Interviewer: How does the starting minibinder sit on its target, a pyrin domain-containing protein from Aldrovandia affinis?

Target sequence: MADLSDEEEAPLASILLDYLTELEEQEFKKFKWHLSQKVLKGFPPILKGEVKELDKMDTVDKMVTVYCKEGAKIFLRVLRKMTQHDLAQRLERDLQKCNFLFAAIQTLGLS

Starting design: GPMTAKQHKERFAYLHRMFRAVEDDGDMQALAKELDRQIVITFKQYRIARAIEQAAKKNGIKLNN

Folding the sequences together gives this model.
Amino acid sequence: MADLSDEEEAPLASILLDYLTELEEQEFKKFKWHLSQKVLKGFPPILKGEVKELDKMDTVDKMVTVYCKEGAKIFLRVLRKMTQHDLAQRLERDLQKCNFLFAAIQTLGLS
Amino acid sequence: GPMTAKQHKERFAYLHRMFRAVEDDGDMQALAKELDRQIVITFKQYRIARAIEQAAKKNGIKLNN
């Protein structure tokens, strides 16, 4: 799987940060806990020690670095597990507006 | 002194908020495009500053902020 370039990672990171920013502190702690669990088959979790002390921006960067373009899919899966369905739906729409992120989502075999 | 990783993070978040404010305004497409460019630059600067700070911490080097 090809890594994203900085030109692709920065827009993804900015979108994801916007959505993490909507979470209150307790919800953000739950989001990070989900990242330390098995979220999607084939994608190892981010270790609890690696995520616990990260703020929102560092968490987004970690997700983009570890999961590359699948970071968006992991983010959506965690939001849905947290029953944040309105946020997940809005995030999915924002990702579809960006042609390169939309193509990445579709190439994961979901279209 | 040079900007810290934290300062770059704050600028990144600010640039994104500005982009969201103008992204749907057809009269501000040039600004939206420039903000996208600055978001990429700031993201790179954040990663570089963070790497330097992590290396300095590992080696016991104090950085001026």
């Amino acid at each position: 799987m090809a890594d994203l370039s900085d030109e692709e990672e920065a827009p993804l990171a900015s979108i994801l940060l916007d959505y993490l920013t909507e979470l209150e502190e307790q919800e953000f702690k739950k989001f990070k806990w989900h990242l330390s669990q098995k979220v999607l088959k084939g994608f190892p979790p981010i270790l609890k020690g690696e995520v616990k002390e990260l703020d929102k921006m560092d968490t987004v960067d970690k997700m983009v670095t570890v999961y590359c373009k699948e970071g968006a899919k992991i983010f959506l899966r965690v939001l849905r597990k947290m029953t944040q369905h309105d946020l997940a739906q809005r995030l999915e729409r924002d990702l579809q507006k960006c042609n390169f992120l939309f193509a990445a989502i579709q190439t994961l075999g979901l279209s | 002194g040079p900007m810290t990783a934290k300062q770059h993070k704050e600028r990144f978040a600010y640039l994104h908020r500005m982009f969201r404010a103008v992204e749907d305004d057809g009269d501000m497409q040039a600004l939206a495009k420039e903000l996208d460019r600055q978001i990429v630059i700031t993201f790179k600067q954040y990663r570089i500053a963070r790497a330097i700070e992590q290396a300095a911490k590992k080696n016991g080097i104090k950085l001026n902020n």

Designer: Two binder helices lie against a largely acidic surface. In the middle, Phe12 on the first helix and Phe43 on the second cover a patch around the target's Ala13 and Met57. Around them, the binder's Lys9, Arg20, Arg47 and Arg50 form salt bridges. All structures and binding effects here are computed, with no experimental test.

Interviewer: What happens in the first round, with Lys9Arg and Phe43Tyr?

Designer: Lys9 pairs with the target's Asp55 and Asp58, while Phe43 rests against its Glu9, Ala10, Ala13, Met57 and Asp61. The variant scores far below the start, which remains the template, meaning the best design so far. No reliable pose emerges. The added hydroxyl or the bulkier arginine may fit poorly.

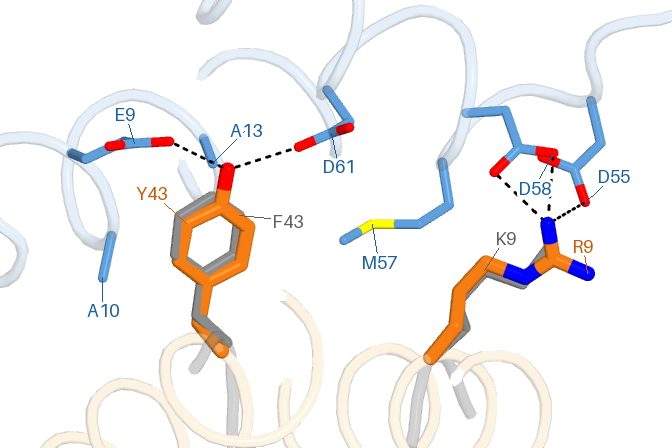
Lys9Arg and Phe43Tyr, old side chains gray and new ones orange, with target residues including Ala13, Asp55 and Met57 in blue. These views use one predicted model apiece and draw its polar contacts as dashes; the text goes by what most predictions agree on, which may be fewer bonds.

Interviewer: And Arg20Gln with Lys44Arg?

Designer: Arg20 bridges to the target's Asp18 and Asp94, and Lys44 touches its Asp6. This pair ranks worse, and its placement is uncertain. Losing the charge at position 20 is a plausible cause, though neither mutation is isolated.

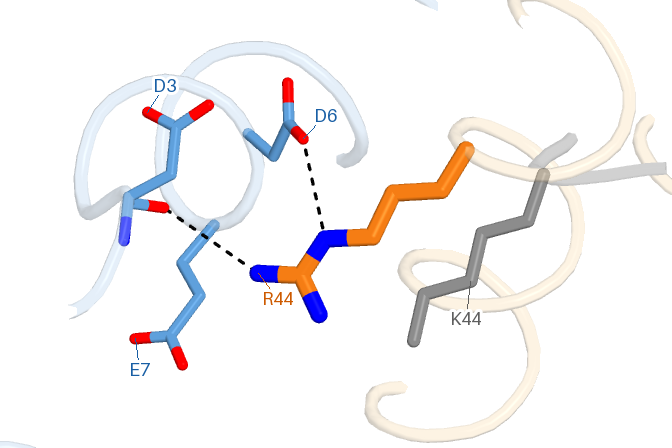
Lys44Arg with target Asp3, Asp6 and Glu7.

Interviewer: What about Arg50Val?

Designer: Arg50 forms a salt bridge with target Asp61. Valine is predicted to destabilize the complex. Its contacts are unclear, but a short hydrocarbon cannot replace that charge pairing.

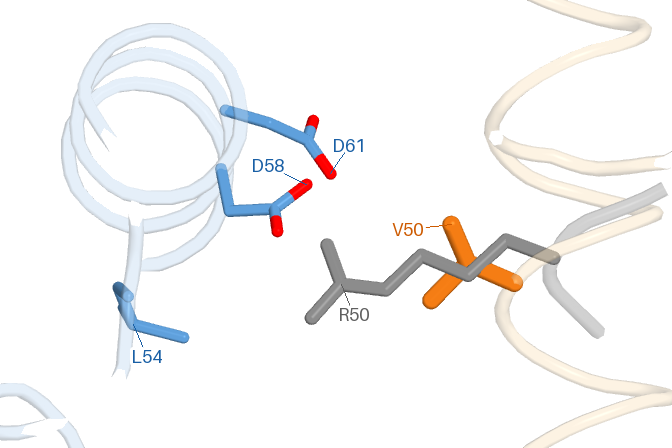
Arg50Val with target Leu54, Asp58 and Asp61.

Interviewer: Suppose Arg50Gln comes with Ala13Ser?

Designer: That alters the same bridge, plus an alanine that grazes target Leu17. The design scores below the template and has no dependable pose. Since glutamine and valine are both neutral, position 50 probably needs its charge, although the serine could contribute.

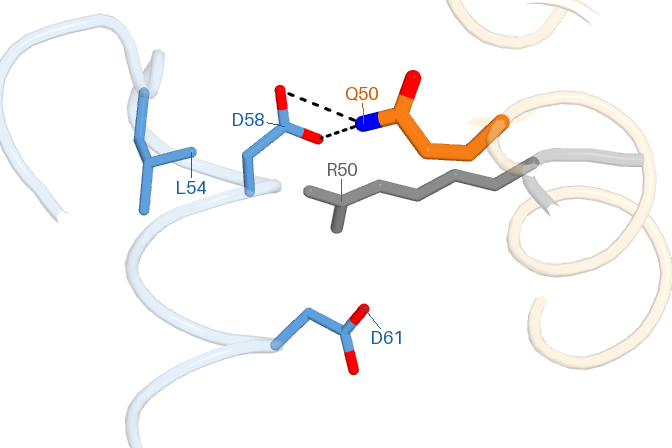
Arg50Gln with target Leu54, Asp58 and Asp61.

Interviewer: How do His8Phe and His16Tyr fare?

Designer: His8 has no lasting contact, while His16 lies against the target's Ser14 and Asp18 and hydrogen bonds to that serine's backbone. The modelled interface improves, and both mutations enter the template. Tyr16 loses the hydrogen bond but also reaches target Ile15. Phe8 stays out of contact, so tyrosine seems the likelier contributor, without proof.

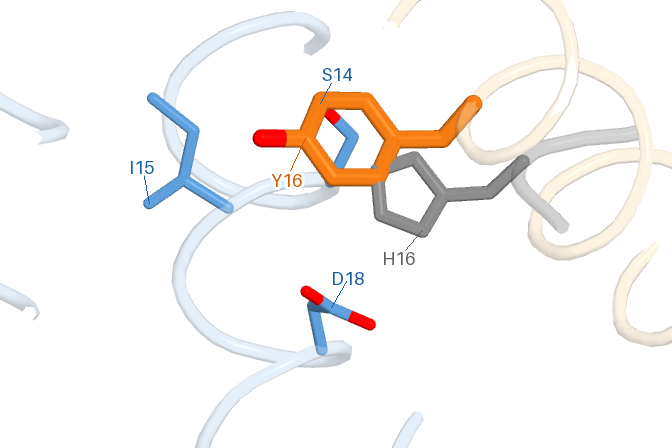
His16Tyr with target Ser14, Ile15 and Asp18.

Interviewer: What about Lys44His with Lys57Arg?

Designer: Lys44 leans on target Asp6, and Lys57 has no steady partner. A weaker binder is expected. His44 still touches Asp6, and Arg57 gains nothing. The binder's Arg47 loses its bridge to Asp6, though Arg50 gains one to target Asp58. Less positive charge beside this acidic stretch may be the cost.

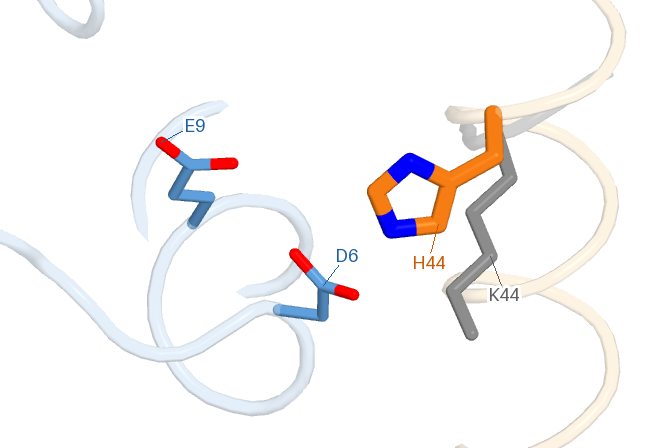
Lys44His with target Asp6 and Glu9.

Interviewer: And Phe19Lys?

Designer: Phe19 touches target Leu101. The variant ranks far better and becomes the template. Lys19 makes no steady contact, but the binder's Arg50 now rests against target Asp58 and bridges to it, while Phe43 leaves target Asp61. Extra positive charge may suit the acidic surface, though the contacts do not fully explain so large a gain.

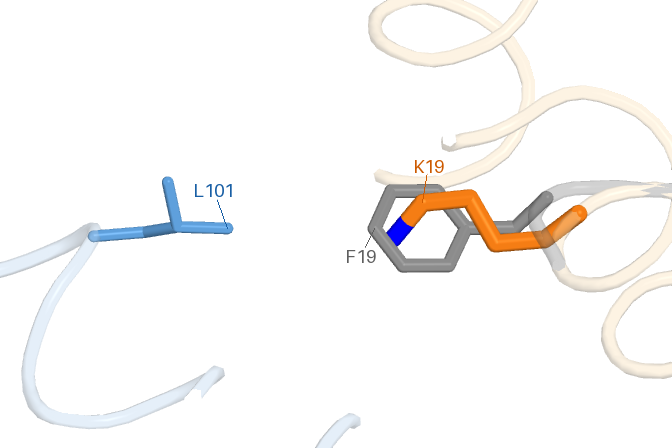
Phe19Lys with target Leu101.

Interviewer: What does Tyr16Glu do?

Designer: It replaces the ring lying over the target's Ser14, Ile15 and Asp18. The modelled interface deteriorates sharply. Glutamate misses Ile15 and brings a negative charge close to Asp18, which probably repels it.

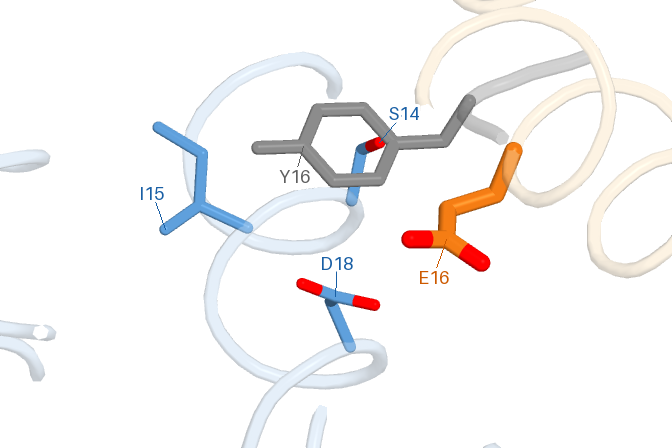
Tyr16Glu with target Ser14, Ile15 and Asp18.

Interviewer: How about Tyr46Asn, on the second helix?

Designer: Tyr46 sits against the target's Met57 and Asp61 and hydrogen bonds to its Asp58. Asparagine scores far below the template, with no trustworthy pose. It is likely too short to supply both the packing and the bond.

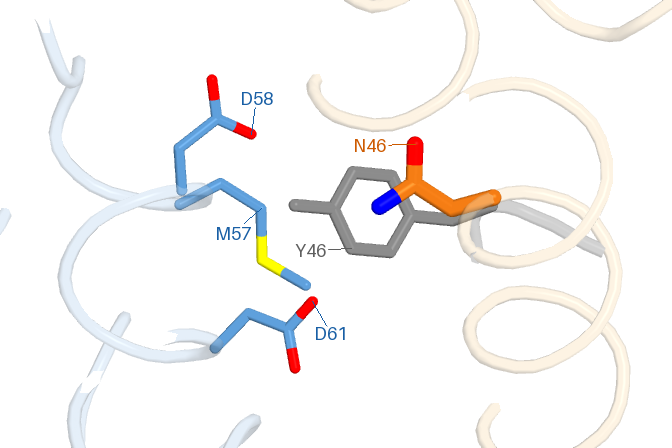
Tyr46Asn, laid onto the earlier design's pose, with target Met57, Asp58 and Asp61.

Interviewer: And Tyr16Leu?

Designer: The template's tyrosine spans target Ser14, Ile15 and Asp18. Leucine ranks worse. It keeps only Ser14, and the binder's Phe12 and Val40 lose touch with target Ala13 and Glu7, respectively. A branched hydrocarbon may suit this partly polar spot poorly.

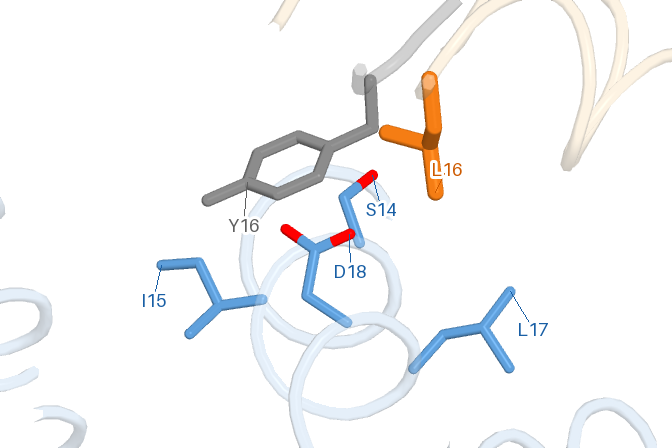
Tyr16Leu with target Ser14, Ile15, Leu17 and Asp18.

Interviewer: What comes of Arg20Ala with Ile39Phe?

Designer: Arg20 pairs with the target's Asp18 and Asp94, and Ile39 touches its Ala10. Together the mutations are predicted to destabilize the complex greatly, and the pose is unresolved. Lost salt bridges, crowding by the ring, or both could be responsible.

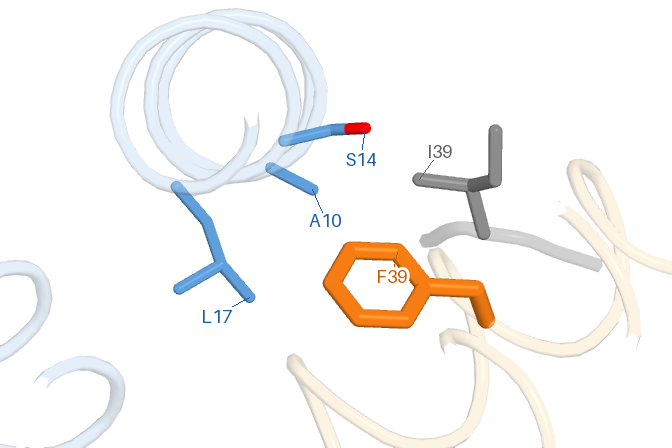
Ile39Phe with target Ala10, Ser14 and Leu17.

Interviewer: What about Arg47Asn?

Designer: Arg47 bridges to an acidic cluster, the target's Asp6, Glu9 and Asp61. The variant is expected to be a much weaker binder. It cannot be placed with confidence, but a short, neutral amide presumably leaves that cluster without its partner.

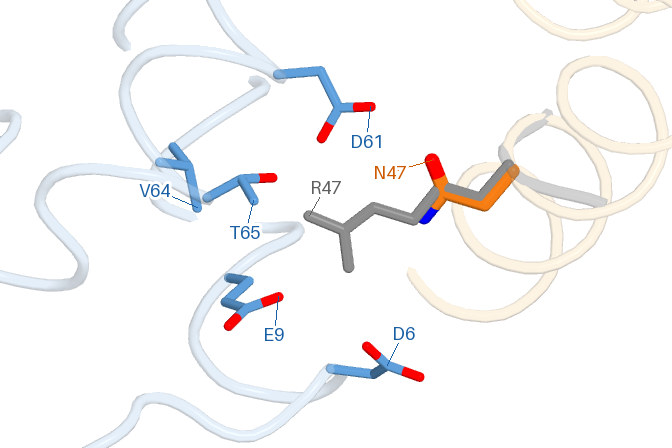
Arg47Asn, laid onto the earlier design's pose, with target Asp6, Glu9 and Asp61.

Interviewer: How does Glu23Asp compare?

Designer: Glu23 forms a salt bridge with target Lys97. Aspartate scores below it. The new residue has no steady contact, and the binder's Arg50 loses its packing against target Asp58. With the charge unchanged, reach seems to matter.

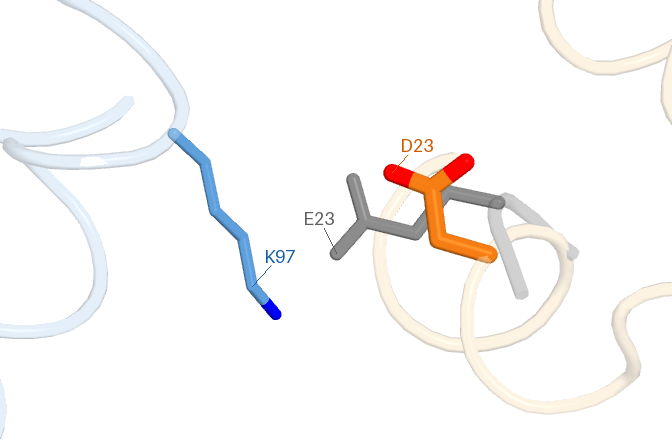
Glu23Asp with target Lys97.

Interviewer: And Tyr16Ser?

Designer: This removes the ring from target Ser14, Ile15 and Asp18. The design scores above the template and takes its place. Ser16 touches and hydrogen bonds to Ser14, which also gains a hydrogen bond from the binder's Arg20 and packing from Ile39. That may outweigh Glu23 nearing the like-charged target Asp94. Serine and tyrosine both offer an uncharged hydroxyl, and the smaller one perhaps lets its neighbors close in.

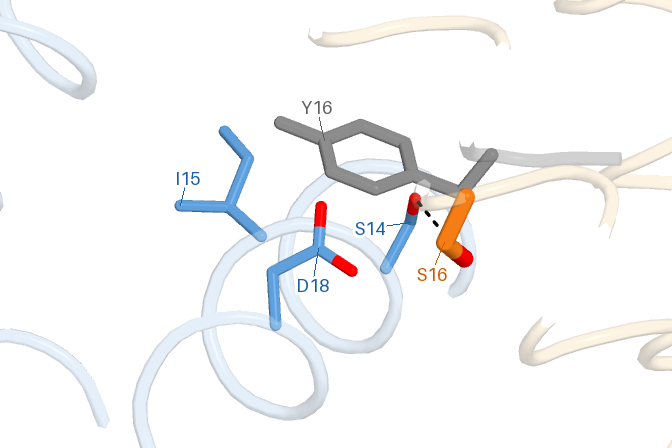
Tyr16Ser with target Ser14, Ile15 and Asp18.

Interviewer: What happens with Ile39Trp?

Designer: Ile39 now nestles against the target's Ala10 and Ser14. Tryptophan ranks far worse and yields no convincing pose. There is probably too little room for an aromatic ring, which also fits the round containing Ile39Phe.

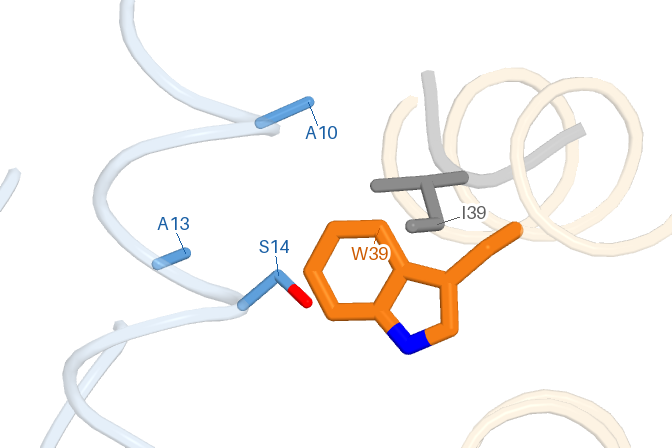
Ile39Trp with target Ala10, Ala13 and Ser14.

Interviewer: And Phe12His?

Designer: Phe12 covers the target's Ala13, Ser14, Leu17 and Met57. The modelled interface deteriorates badly. Histidine retains only Met57, and the binder shifts: Ser16 and Arg20 lose their hydrogen bonds to target Ser14, while Val40 and Phe43 move against it. This mostly nonpolar patch appears to need a nonpolar ring to hold the binder in register.

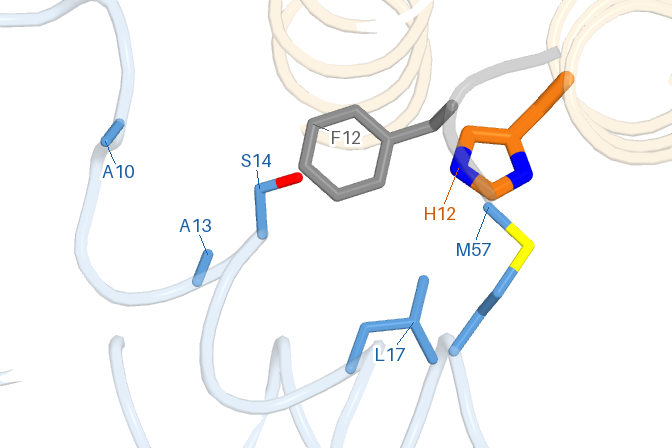
Phe12His with target Ala13, Ser14, Leu17 and Met57.

Interviewer: What about Phe12Tyr with Ser16Lys?

Designer: Phe12 occupies that same patch, and Ser16 hydrogen bonds to target Ser14. The pair scores far below the template, leaving the new contacts uncertain. Burying a hydroxyl may be costly, or the long lysine may disrupt the bonding around Ser14. Their effects cannot be separated.

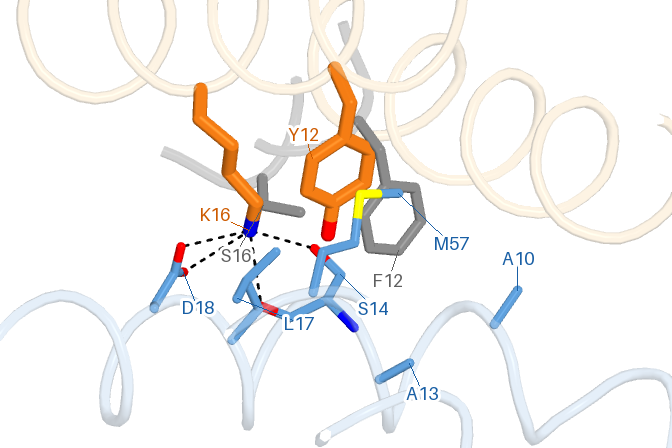
Phe12Tyr and Ser16Lys with target Ser14, Leu17, Asp18 and Met57.

Interviewer: How does Ala13Tyr fare?

Designer: The binder's Ala13 only brushes target Leu17 and Asp18. Tyrosine is expected to make a weaker binder. Yet it rests against target Leu17 and Thr21, Phe43 regains target Asp61, and Glu23 no longer sits close to target Asp94. These contacts do not explain the result.

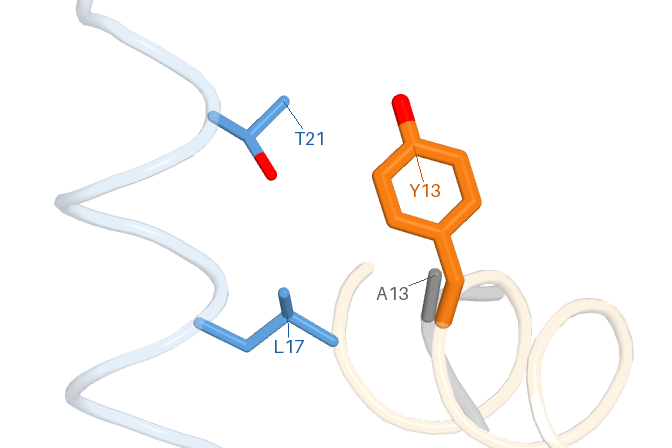
Ala13Tyr with target Leu17 and Thr21.

Interviewer: And Arg47Lys?

Designer: Arg47 engages the target's Asp6, Glu9 and Asp61 and hydrogen bonds to its Thr65. Lysine ranks far worse. It keeps those partners except Asp6, while the binder's Ile39 and Arg50 lose packing against target Ser14 and Asp58, respectively. Arginine's broad guanidinium group likely spans the cluster in a way that a single amine cannot.

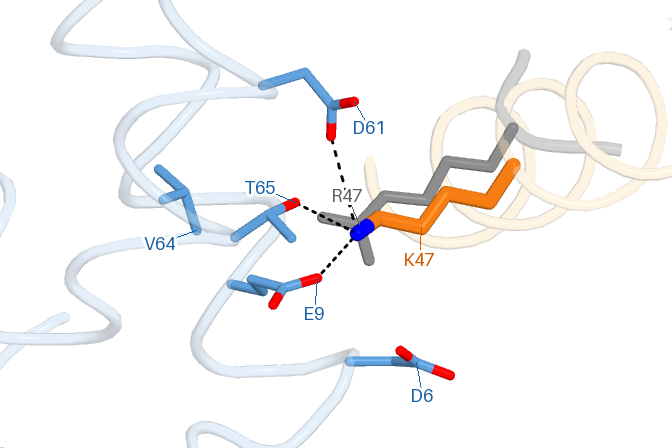
Arg47Lys with target Asp6, Glu9, Asp61 and Thr65.

Interviewer: Which design ranks best overall?

Designer: The one carrying His8Phe, His16Ser and Phe19Lys, which scores far above the start and has a confidently predicted interface.

Final design: GPMTAKQFKERFAYLSRMKRAVEDDGDMQALAKELDRQIVITFKQYRIARAIEQAAKKNGIKLNN

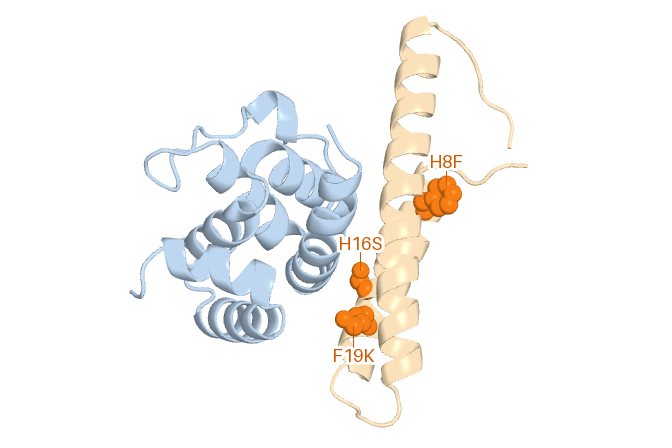
The final complex, target pale blue and binder pale orange, with side chains that differ from the start as orange spheres.

Interviewer: So what does this target want from a binder?

Designer: The predictions favor a nonpolar center bordered by positive charge. The binder's Phe12 and Phe43 cover the patch around target Ala13 and Met57, and Tyr46 adds packing and hydrogen bonds beside it. Position 47 favors arginine specifically, and Arg50 appears to need its charge for target Asp58 and Asp61. Lys9, Arg20 and Lys44 look worth keeping, although they, like Phe43, change only in paired mutations.

Along the first helix, the models prefer a small hydroxyl at position 16, lysine over phenylalanine at 19, and glutamate's reach at 23. They disfavor an acid facing target Asp18, a more polar ring at binder position 12, aromatic bulk at 13 or 39, and shorter side chains where salt bridges must cross the interface.